Nanobody variants against a putative quinol monooxygenase from Microbacteriaceae

Target: MTSAHQGQQKILFAEFTARRGHEEEVNELLIGLTQQVRQEPGCVAFLPHRLAENAAKFFVYEIYRDDAAFEQHISAPYGLEFNTRLTPLIEEDASQLTWLRSIE

Starting nanobody, numbered sequentially along the chain: EVQLAESGGGLVEPGGSLRLSCAASGRTDGIFQSGWGRQAPGKQRELVATISTTGDPVYVDSVKGRFTISRDNAKNTVYLQMNSLKPEDTAVYYCNALYFDEGSYFISSWGQGTQVTVSS

Folding the sequences together gives this model.
Amino acid sequence: MTSAHQGQQKILFAEFTARRGHEEEVNELLIGLTQQVRQEPGCVAFLPHRLAENAAKFFVYEIYRDDAAFEQHISAPYGLEFNTRLTPLIEEDASQLTWLRSIE
Amino acid sequence: EVQLAESGGGLVEPGGSLRLSCAASGRTDGIFQSGWGRQAPGKQRELVATISTTGDPVYVDSVKGRFTISRDNAKNTVYLQMNSLKPEDTAVYYCNALYFDEGSYFISSWGQGTQVTVSS
Repeated sequence: MTSAHQGQQKILFAEFTARRGHEEEVNELLIGLTQQVRQEPGCVAFLPHRLAENAAKFFVYEIYRDDAAFEQHISAPYGLEFNTRLTPLIEEDASQLTWLRSIE
Repeated sequence: EVQLAESGGGLVEPGGSLRLSCAASGRTDGIFQSGWGRQAPGKQRELVATISTTGDPVYVDSVKGRFTISRDNAKNTVYLQMNSLKPEDTAVYYCNALYFDEGSYFISSWGQGTQVTVSS
């Protein structure tokens, strides 16, 4: 059996916490970003969420086809603009990204 | 890890110019976004200009047309050319880099800052 190249996909989640009173502004920024990212040819999934028990906490599940797709994603002007506008609205210094590896 | 060192701040008259420099050292190969932020007294730190690994810049509206971010890959240095400075540009300016640590964490690093004062 040839090995599936599942390690080629870039799988991650992003999380960040809106400062008090900025929850809906962060939500709207993330909705706008989501629309742009989903148009990337290399975006397999971009699924934004708020934690059910903490509506200030955001969680985004993301999959990109390969390293090149992720590089294009993180270089995109709309992503840089999102990061720029997000910084003053969240508790963290920036989106907190964590790499994942599929167990299948 | 990445260390960032800013320089080039100072006192300038309105309408004047300054060029800030940010030298990056350490494991710079993983940097995918560089930028400059600023923090005025009593305000939250805000990114004002960012640049991708491919050289594409993004600016906030308040600095568009006045500030230019650029990079010199040979020196691992990012520059912020600030022209037509206004009193409202007075702030501590911080260099920023986004990169992945070998522990698979996305890291936002900031330098110590350099003061820019535009006196009216």

All structures and binding outcomes here are computed predictions, and none is an experimental measurement.

1. The S108->L variant, set against the starting baseline, is a weaker predicted binder. In CDR3, S108 only grazes target loop residues D93 and A94, and with leucine the complex cannot be modelled reliably. A larger, hydrophobic side chain may fit poorly beside this acidic loop.

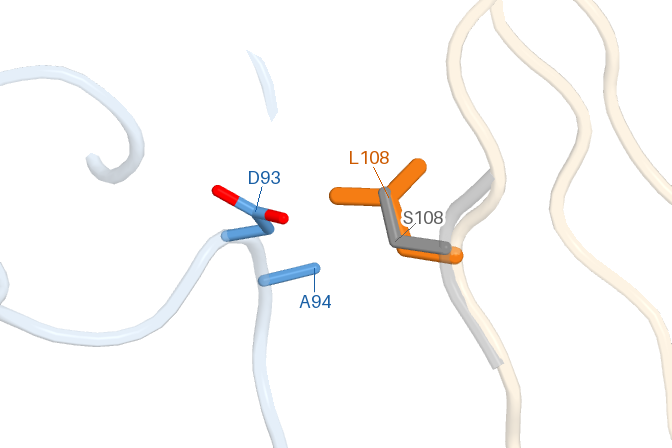
S108->L overlaid on the baseline pose near D93 and A94, with the old side chain gray, the new one orange and target residues blue. In every panel, a dashed line is a polar contact in that particular model; the text counts only contacts that most of the models share.

2. Basically, Q33->F + D56->W pushes predicted binding downward. Q33 in CDR1 rests on target L80 and hydrogen-bonds to target N83, while D56 in CDR2 just brushes L80. The variant's placement is uncertain. Phenylalanine cannot make glutamine's hydrogen bond, but the bulky tryptophan could also be responsible.

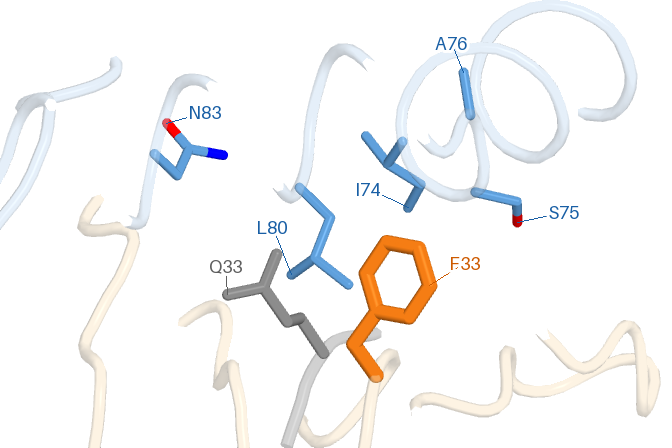
Q33->F with target I74, S75, L80 and N83.

3. Against the target, the L98->D variant is predicted to perform worse than the baseline. L98 in CDR3 has only marginal contact with target N83 and A94, yet the aspartate variant settles into no dependable pose. Those contacts explain little, though a partly buried charge could be costly.

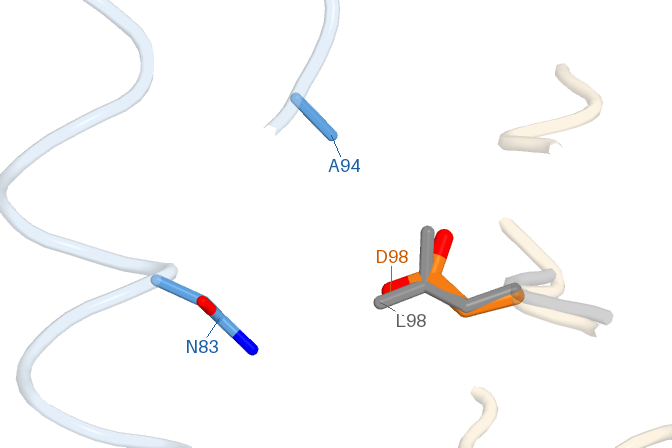
L98->D overlaid on the baseline pose, with target N83 and A94.

4. Computed binding for F32->I falls below the baseline. F32 in CDR1 lies against I74 on a target helix, and isoleucine leaves the binding mode unresolved. Hydrophobic character alone seems insufficient, so the ring's reach or flat shape may matter.

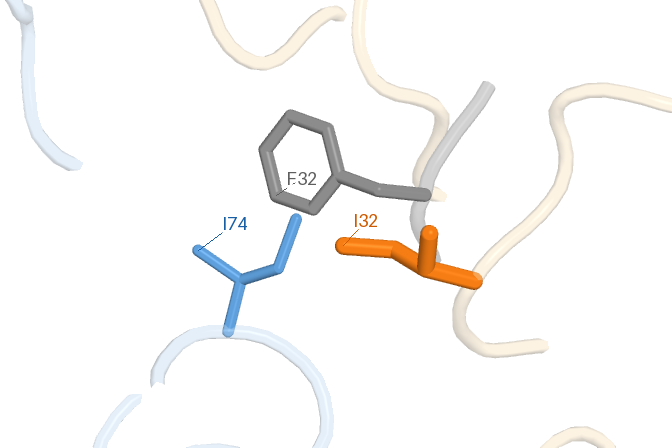
F32->I beside target I74.

5. The F100->Q + S108->Y variant is expected to bind more weakly than the baseline. F100 in CDR3 fills a hydrophobic patch formed by target F70, L97 and W99. The variant, which has no trustworthy pose, makes this position polar and also adds bulk near target D93 and A94. Either change could account for the decline.

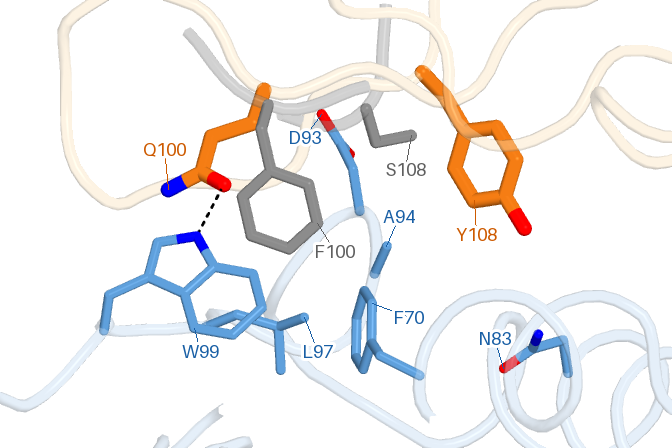
F100->Q + S108->Y with target F70, D93, A94, L97 and W99.

6. F32->Y pushes modelled binding downward. Tyrosine keeps the ring that meets target I74 and adds only a hydroxyl, yet the docking becomes uncertain. Together with the isoleucine result, this suggests a site sensitive to both shape and polarity.

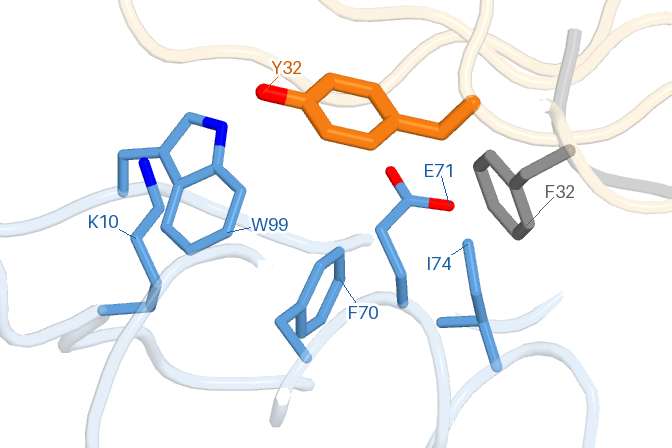
F32->Y with target F70, E71, I74 and W99.

7. The S52->D variant performs worse than the baseline in the prediction. S52 in CDR2 sits at the edge of contact with target S75 and L80, and aspartate yields no reliable arrangement. A negative charge may be poorly accommodated next to the leucine.

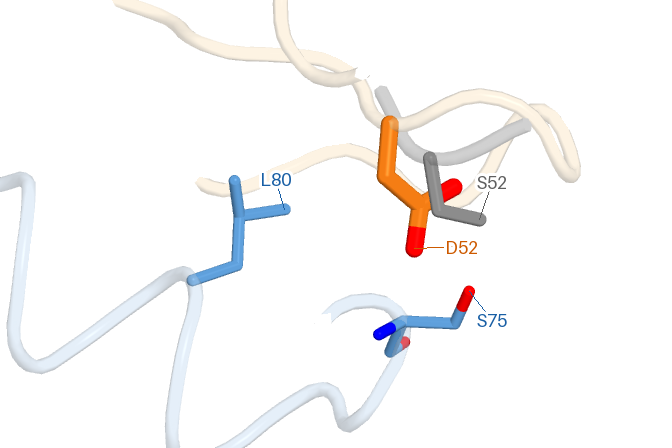
S52->D near target S75 and L80.

8. The prediction places Q33->F + S52->I below the baseline, with the interface unresolved. The new side chains cannot hydrogen-bond, whether to target N83 from position 33 or to target S75 from position 52. Q33->F is shared with variant 2, which casts suspicion on it without isolating it.

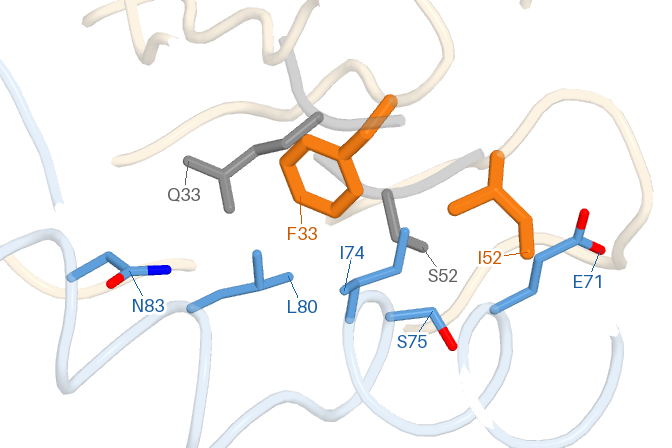
Q33->F + S52->I with target I74, S75, L80 and N83.

9. The F32->Y + D56->N variant is a weaker predicted binder than the baseline. It alters the ring against target I74 and removes a charge near target L80, and its pose is again doubtful. F32->Y is unfavorable alone, so this says little about asparagine except that it offers no rescue.

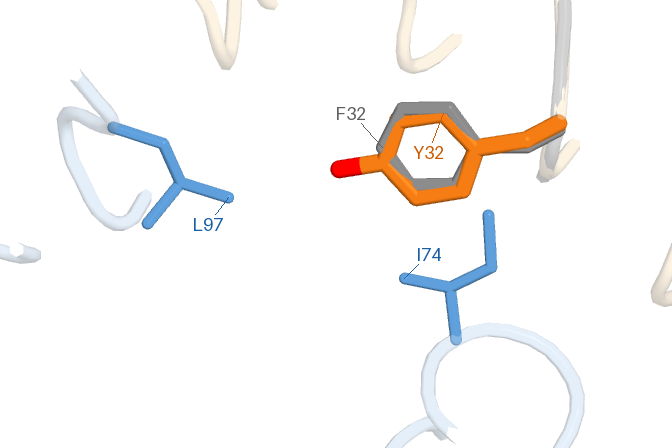
F32->Y overlaid on the baseline pose, with target I74 and L97.

10. F100->P drives predicted binding down and leaves no credible pose. Proline removes the ring that spans target F70, L97 and W99, and it also constrains the CDR3 backbone. Both substitutions tried here are consistent with a need for a large hydrophobic side chain.

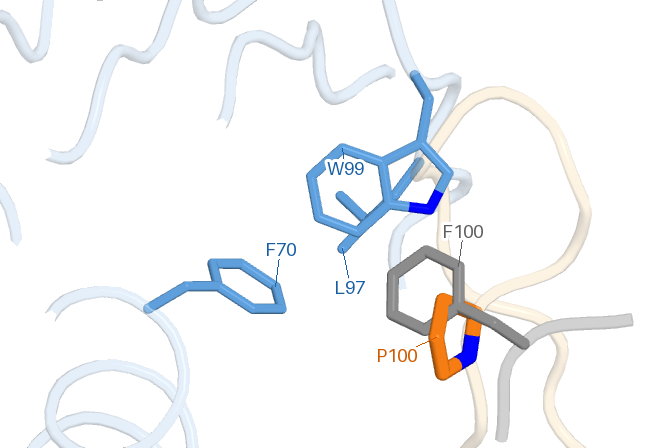
F100->P overlaid on the baseline pose, with target F70, L97 and W99.

11. The S108->K variant is expected to perform worse than the baseline. Lysine could in principle pair with target D93, which the serine only skims, but no convincing complex emerges. Leucine, tyrosine and lysine all appear in weaker variants, so size may be the common problem.

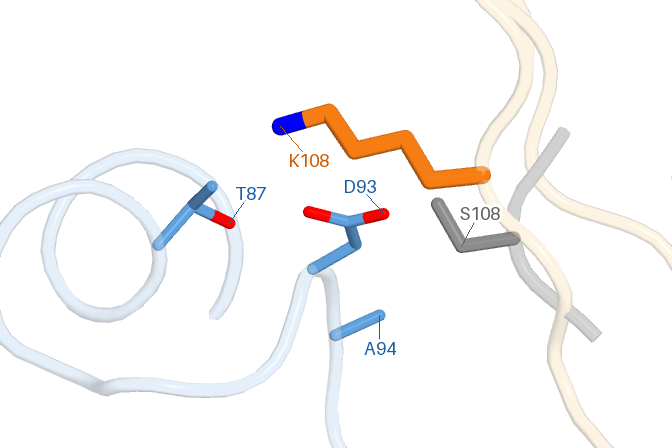
S108->K with target T87, D93 and A94.

12. Computed binding places F106->M far above the baseline. F106 in CDR3 leans on target S95 and L97. Methionine gives up S95, keeps the L97 contact and forms a backbone-to-backbone hydrogen bond with L97, while binder S104 gains another with target W99. The slimmer, flexible side chain probably lets CDR3 draw close enough to pair with the target strand. This variant becomes the baseline.

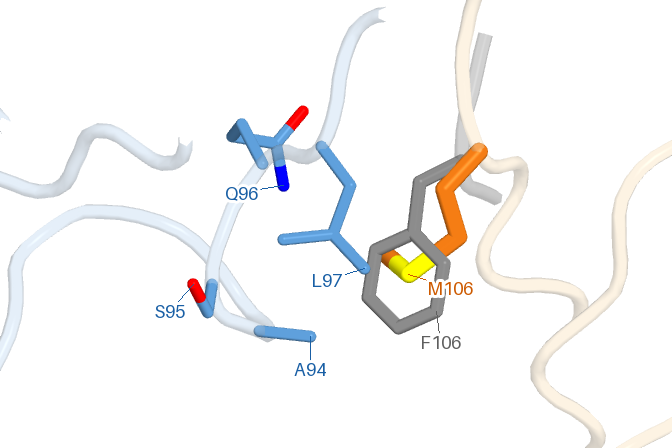
F106->M with target S95, Q96 and L97.

13. The V58->F variant is a stronger predicted binder than the baseline. V58 in CDR2 contacts L80 and E81 on a target helix, and phenylalanine extends that reach to T84 and R85. Binder T50 also gains contact with T84, while binder S52 loses its touch on L80. The ring likely helps by covering more of the helix, including the nonpolar stems of its charged side chains. The mutation is kept.

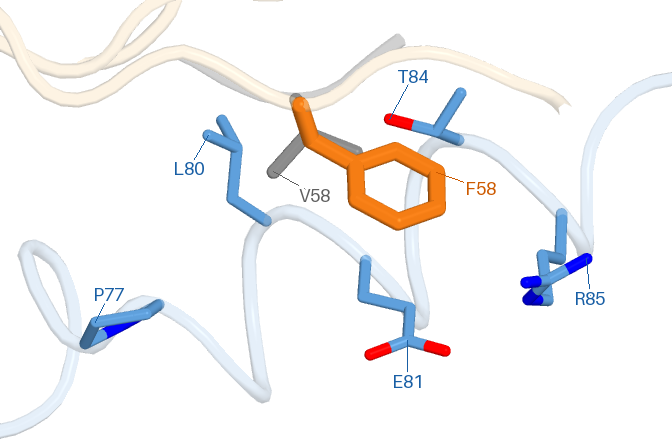
V58->F with target L80, E81, T84 and R85.

14. Basically, S52->N + T53->H pushes predicted binding upward. Both original CDR2 residues are only loosely in touch with the target. N52 now hydrogen-bonds to the backbone of target S75 and rests on L80. H53 hydrogen-bonds to target E71 and S75 and nestles against both, as well as I74. Unlike aspartate or isoleucine, asparagine can donate a side-chain hydrogen bond, which may explain its fit at 52. The individual contributions are unknown, and both mutations carry forward.

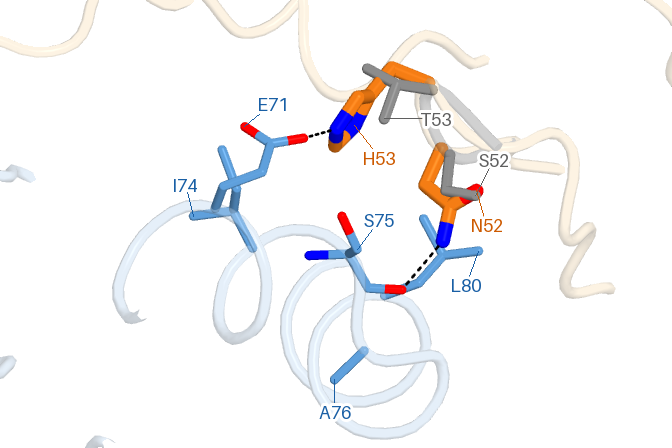
S52->N + T53->H with target E71, I74, S75 and L80.

15. The D29->S + S104->R variant performs worse than the baseline in the model. Position 29 in CDR1 has no persistent target contact either way, and R104 in CDR3 retains the backbone pairing with target W99. Binder M106 and S108 even gain contacts with target S95 and D93, respectively. The contacts do not explain the decline, and neither mutation is kept.

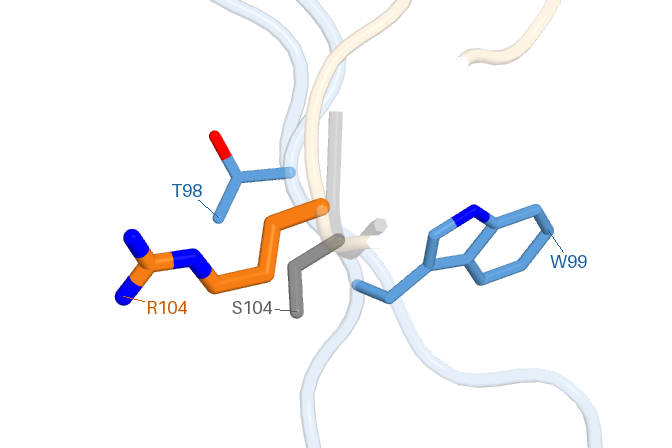
S104->R beside target T98 and W99.

16. Predicted binding for F58->P lands far below the baseline. Proline still meets target L80, E81 and T84 but loses R85. Framework contacts also disappear: binder Q44 with target R19, E46 with P88, and L47 with T84. Losing the ring and restricting the backbone may shift how the whole nanobody sits on the helix.

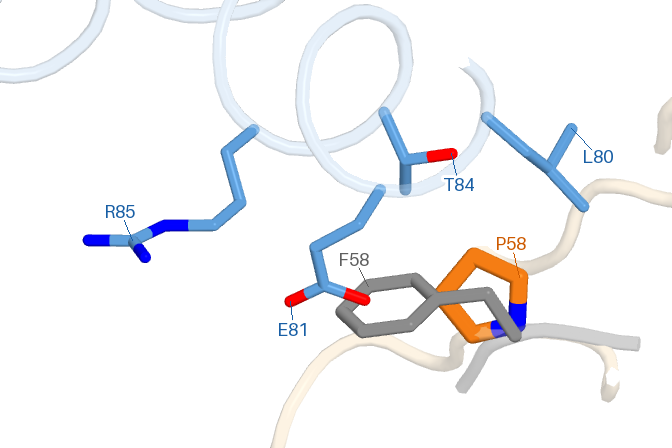
F58->P with target L80, E81, T84 and R85.

17. The T54->V + P57->L variant is expected to bind more strongly than the baseline. In CDR2, V54 makes firm contact with target S75 where threonine only brushes it, while L57 stays as peripheral to target L80 as the proline. Binder D56 gains contact with target P77, and binder H53 fits less closely against target E71. Valine's nonpolar contact or a loop freed of proline could explain the gain. Both mutations join the baseline.

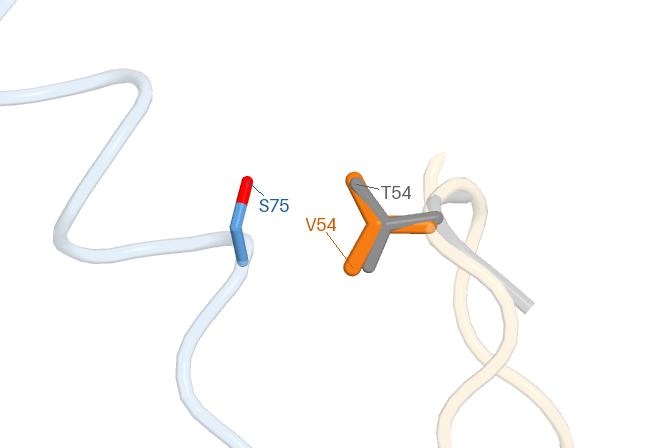
T54->V beside target S75.

18. D56->N + Y105->Q leaves predicted binding about where it is. N56 retains the contact with target P77, and in CDR3, Q105 trades tyrosine's contact with target T98 for a hydrogen bond to the L97 backbone. Binder F100 shifts from target W99 toward I74, and binder L98 gains target N83. Binder S104 still hydrogen-bonds to W99, though no longer backbone to backbone, and the salt bridge from binder R45 to target D93 is lost. Gains and losses appear to cancel, and the baseline stands.

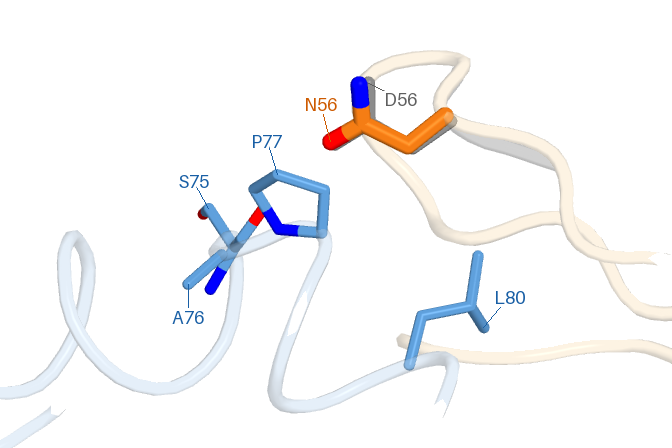
D56->N with target S75, P77 and L80.

19. The S104->R + S108->G variant is predicted to perform on par with the baseline. R104 keeps a hydrogen bond to target W99 without the full backbone pairing, and G108, like serine, only skirts target D93 and A94. Binder L98 gains target N83, but binder F32, Q44 and R45 lose their contacts with target I74, R19 and D93, respectively. Glycine's apparent tolerance fits a preference for small residues at 108. The baseline is unchanged.

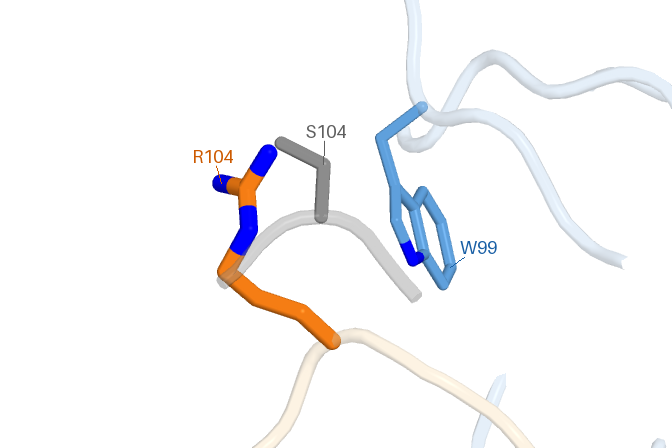
S104->R beside target W99.

The best design is variant 17, which carries S52->N + T53->H + T54->V + P57->L + V58->F + F106->M. It has a confidently modelled interface and far better predicted binding than the start.

Final nanobody: EVQLAESGGGLVEPGGSLRLSCAASGRTDGIFQSGWGRQAPGKQRELVATINHVGDLFYVDSVKGRFTISRDNAKNTVYLQMNSLKPEDTAVYYCNALYFDEGSYMISSWGQGTQVTVSS

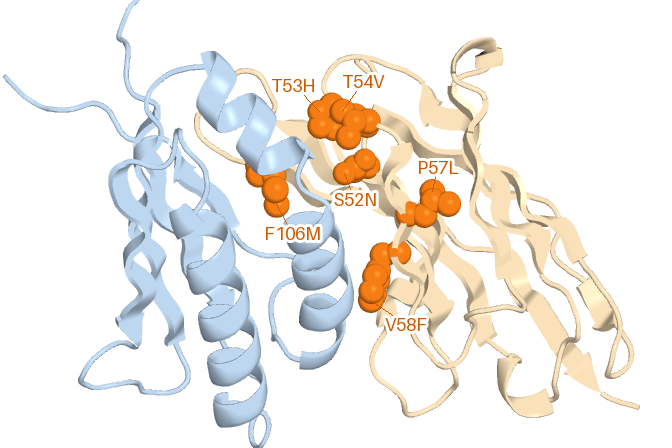
The final complex, with the target pale blue, the binder pale orange and side chains that differ from the start as orange spheres.

The predictions favor a binder that pairs with the target's L97 to W99 strand and covers the neighboring helices. In CDR3, that means flexible, hydrophobic methionine at 106, backbone hydrogen bonds from 104 and 106, and phenylalanine at 100 against target F70, L97 and W99. In CDR1, F32 meets target I74 and Q33 hydrogen-bonds to target N83.

In CDR2, they favor an aromatic ring at 58 across target L80, E81, T84 and R85, and neutral hydrogen-bond donors at 52 and 53 facing target S75 and E71. V54 and L57 are supported only as a pair, as are N52 and H53. The framework adds to the interface, with binder Q44 and R45 engaging target R19 and D93, and binder E46, L47 and W110 lying along the helix from T84 to P88.

The predictions disfavor proline at 58 or 100, aspartate at 52 or 98, isoleucine or tyrosine at 32, and large side chains at 108. Apart from proline at 58, these warnings come from variants of the starting design with uncertain poses, so their structural explanations remain tentative.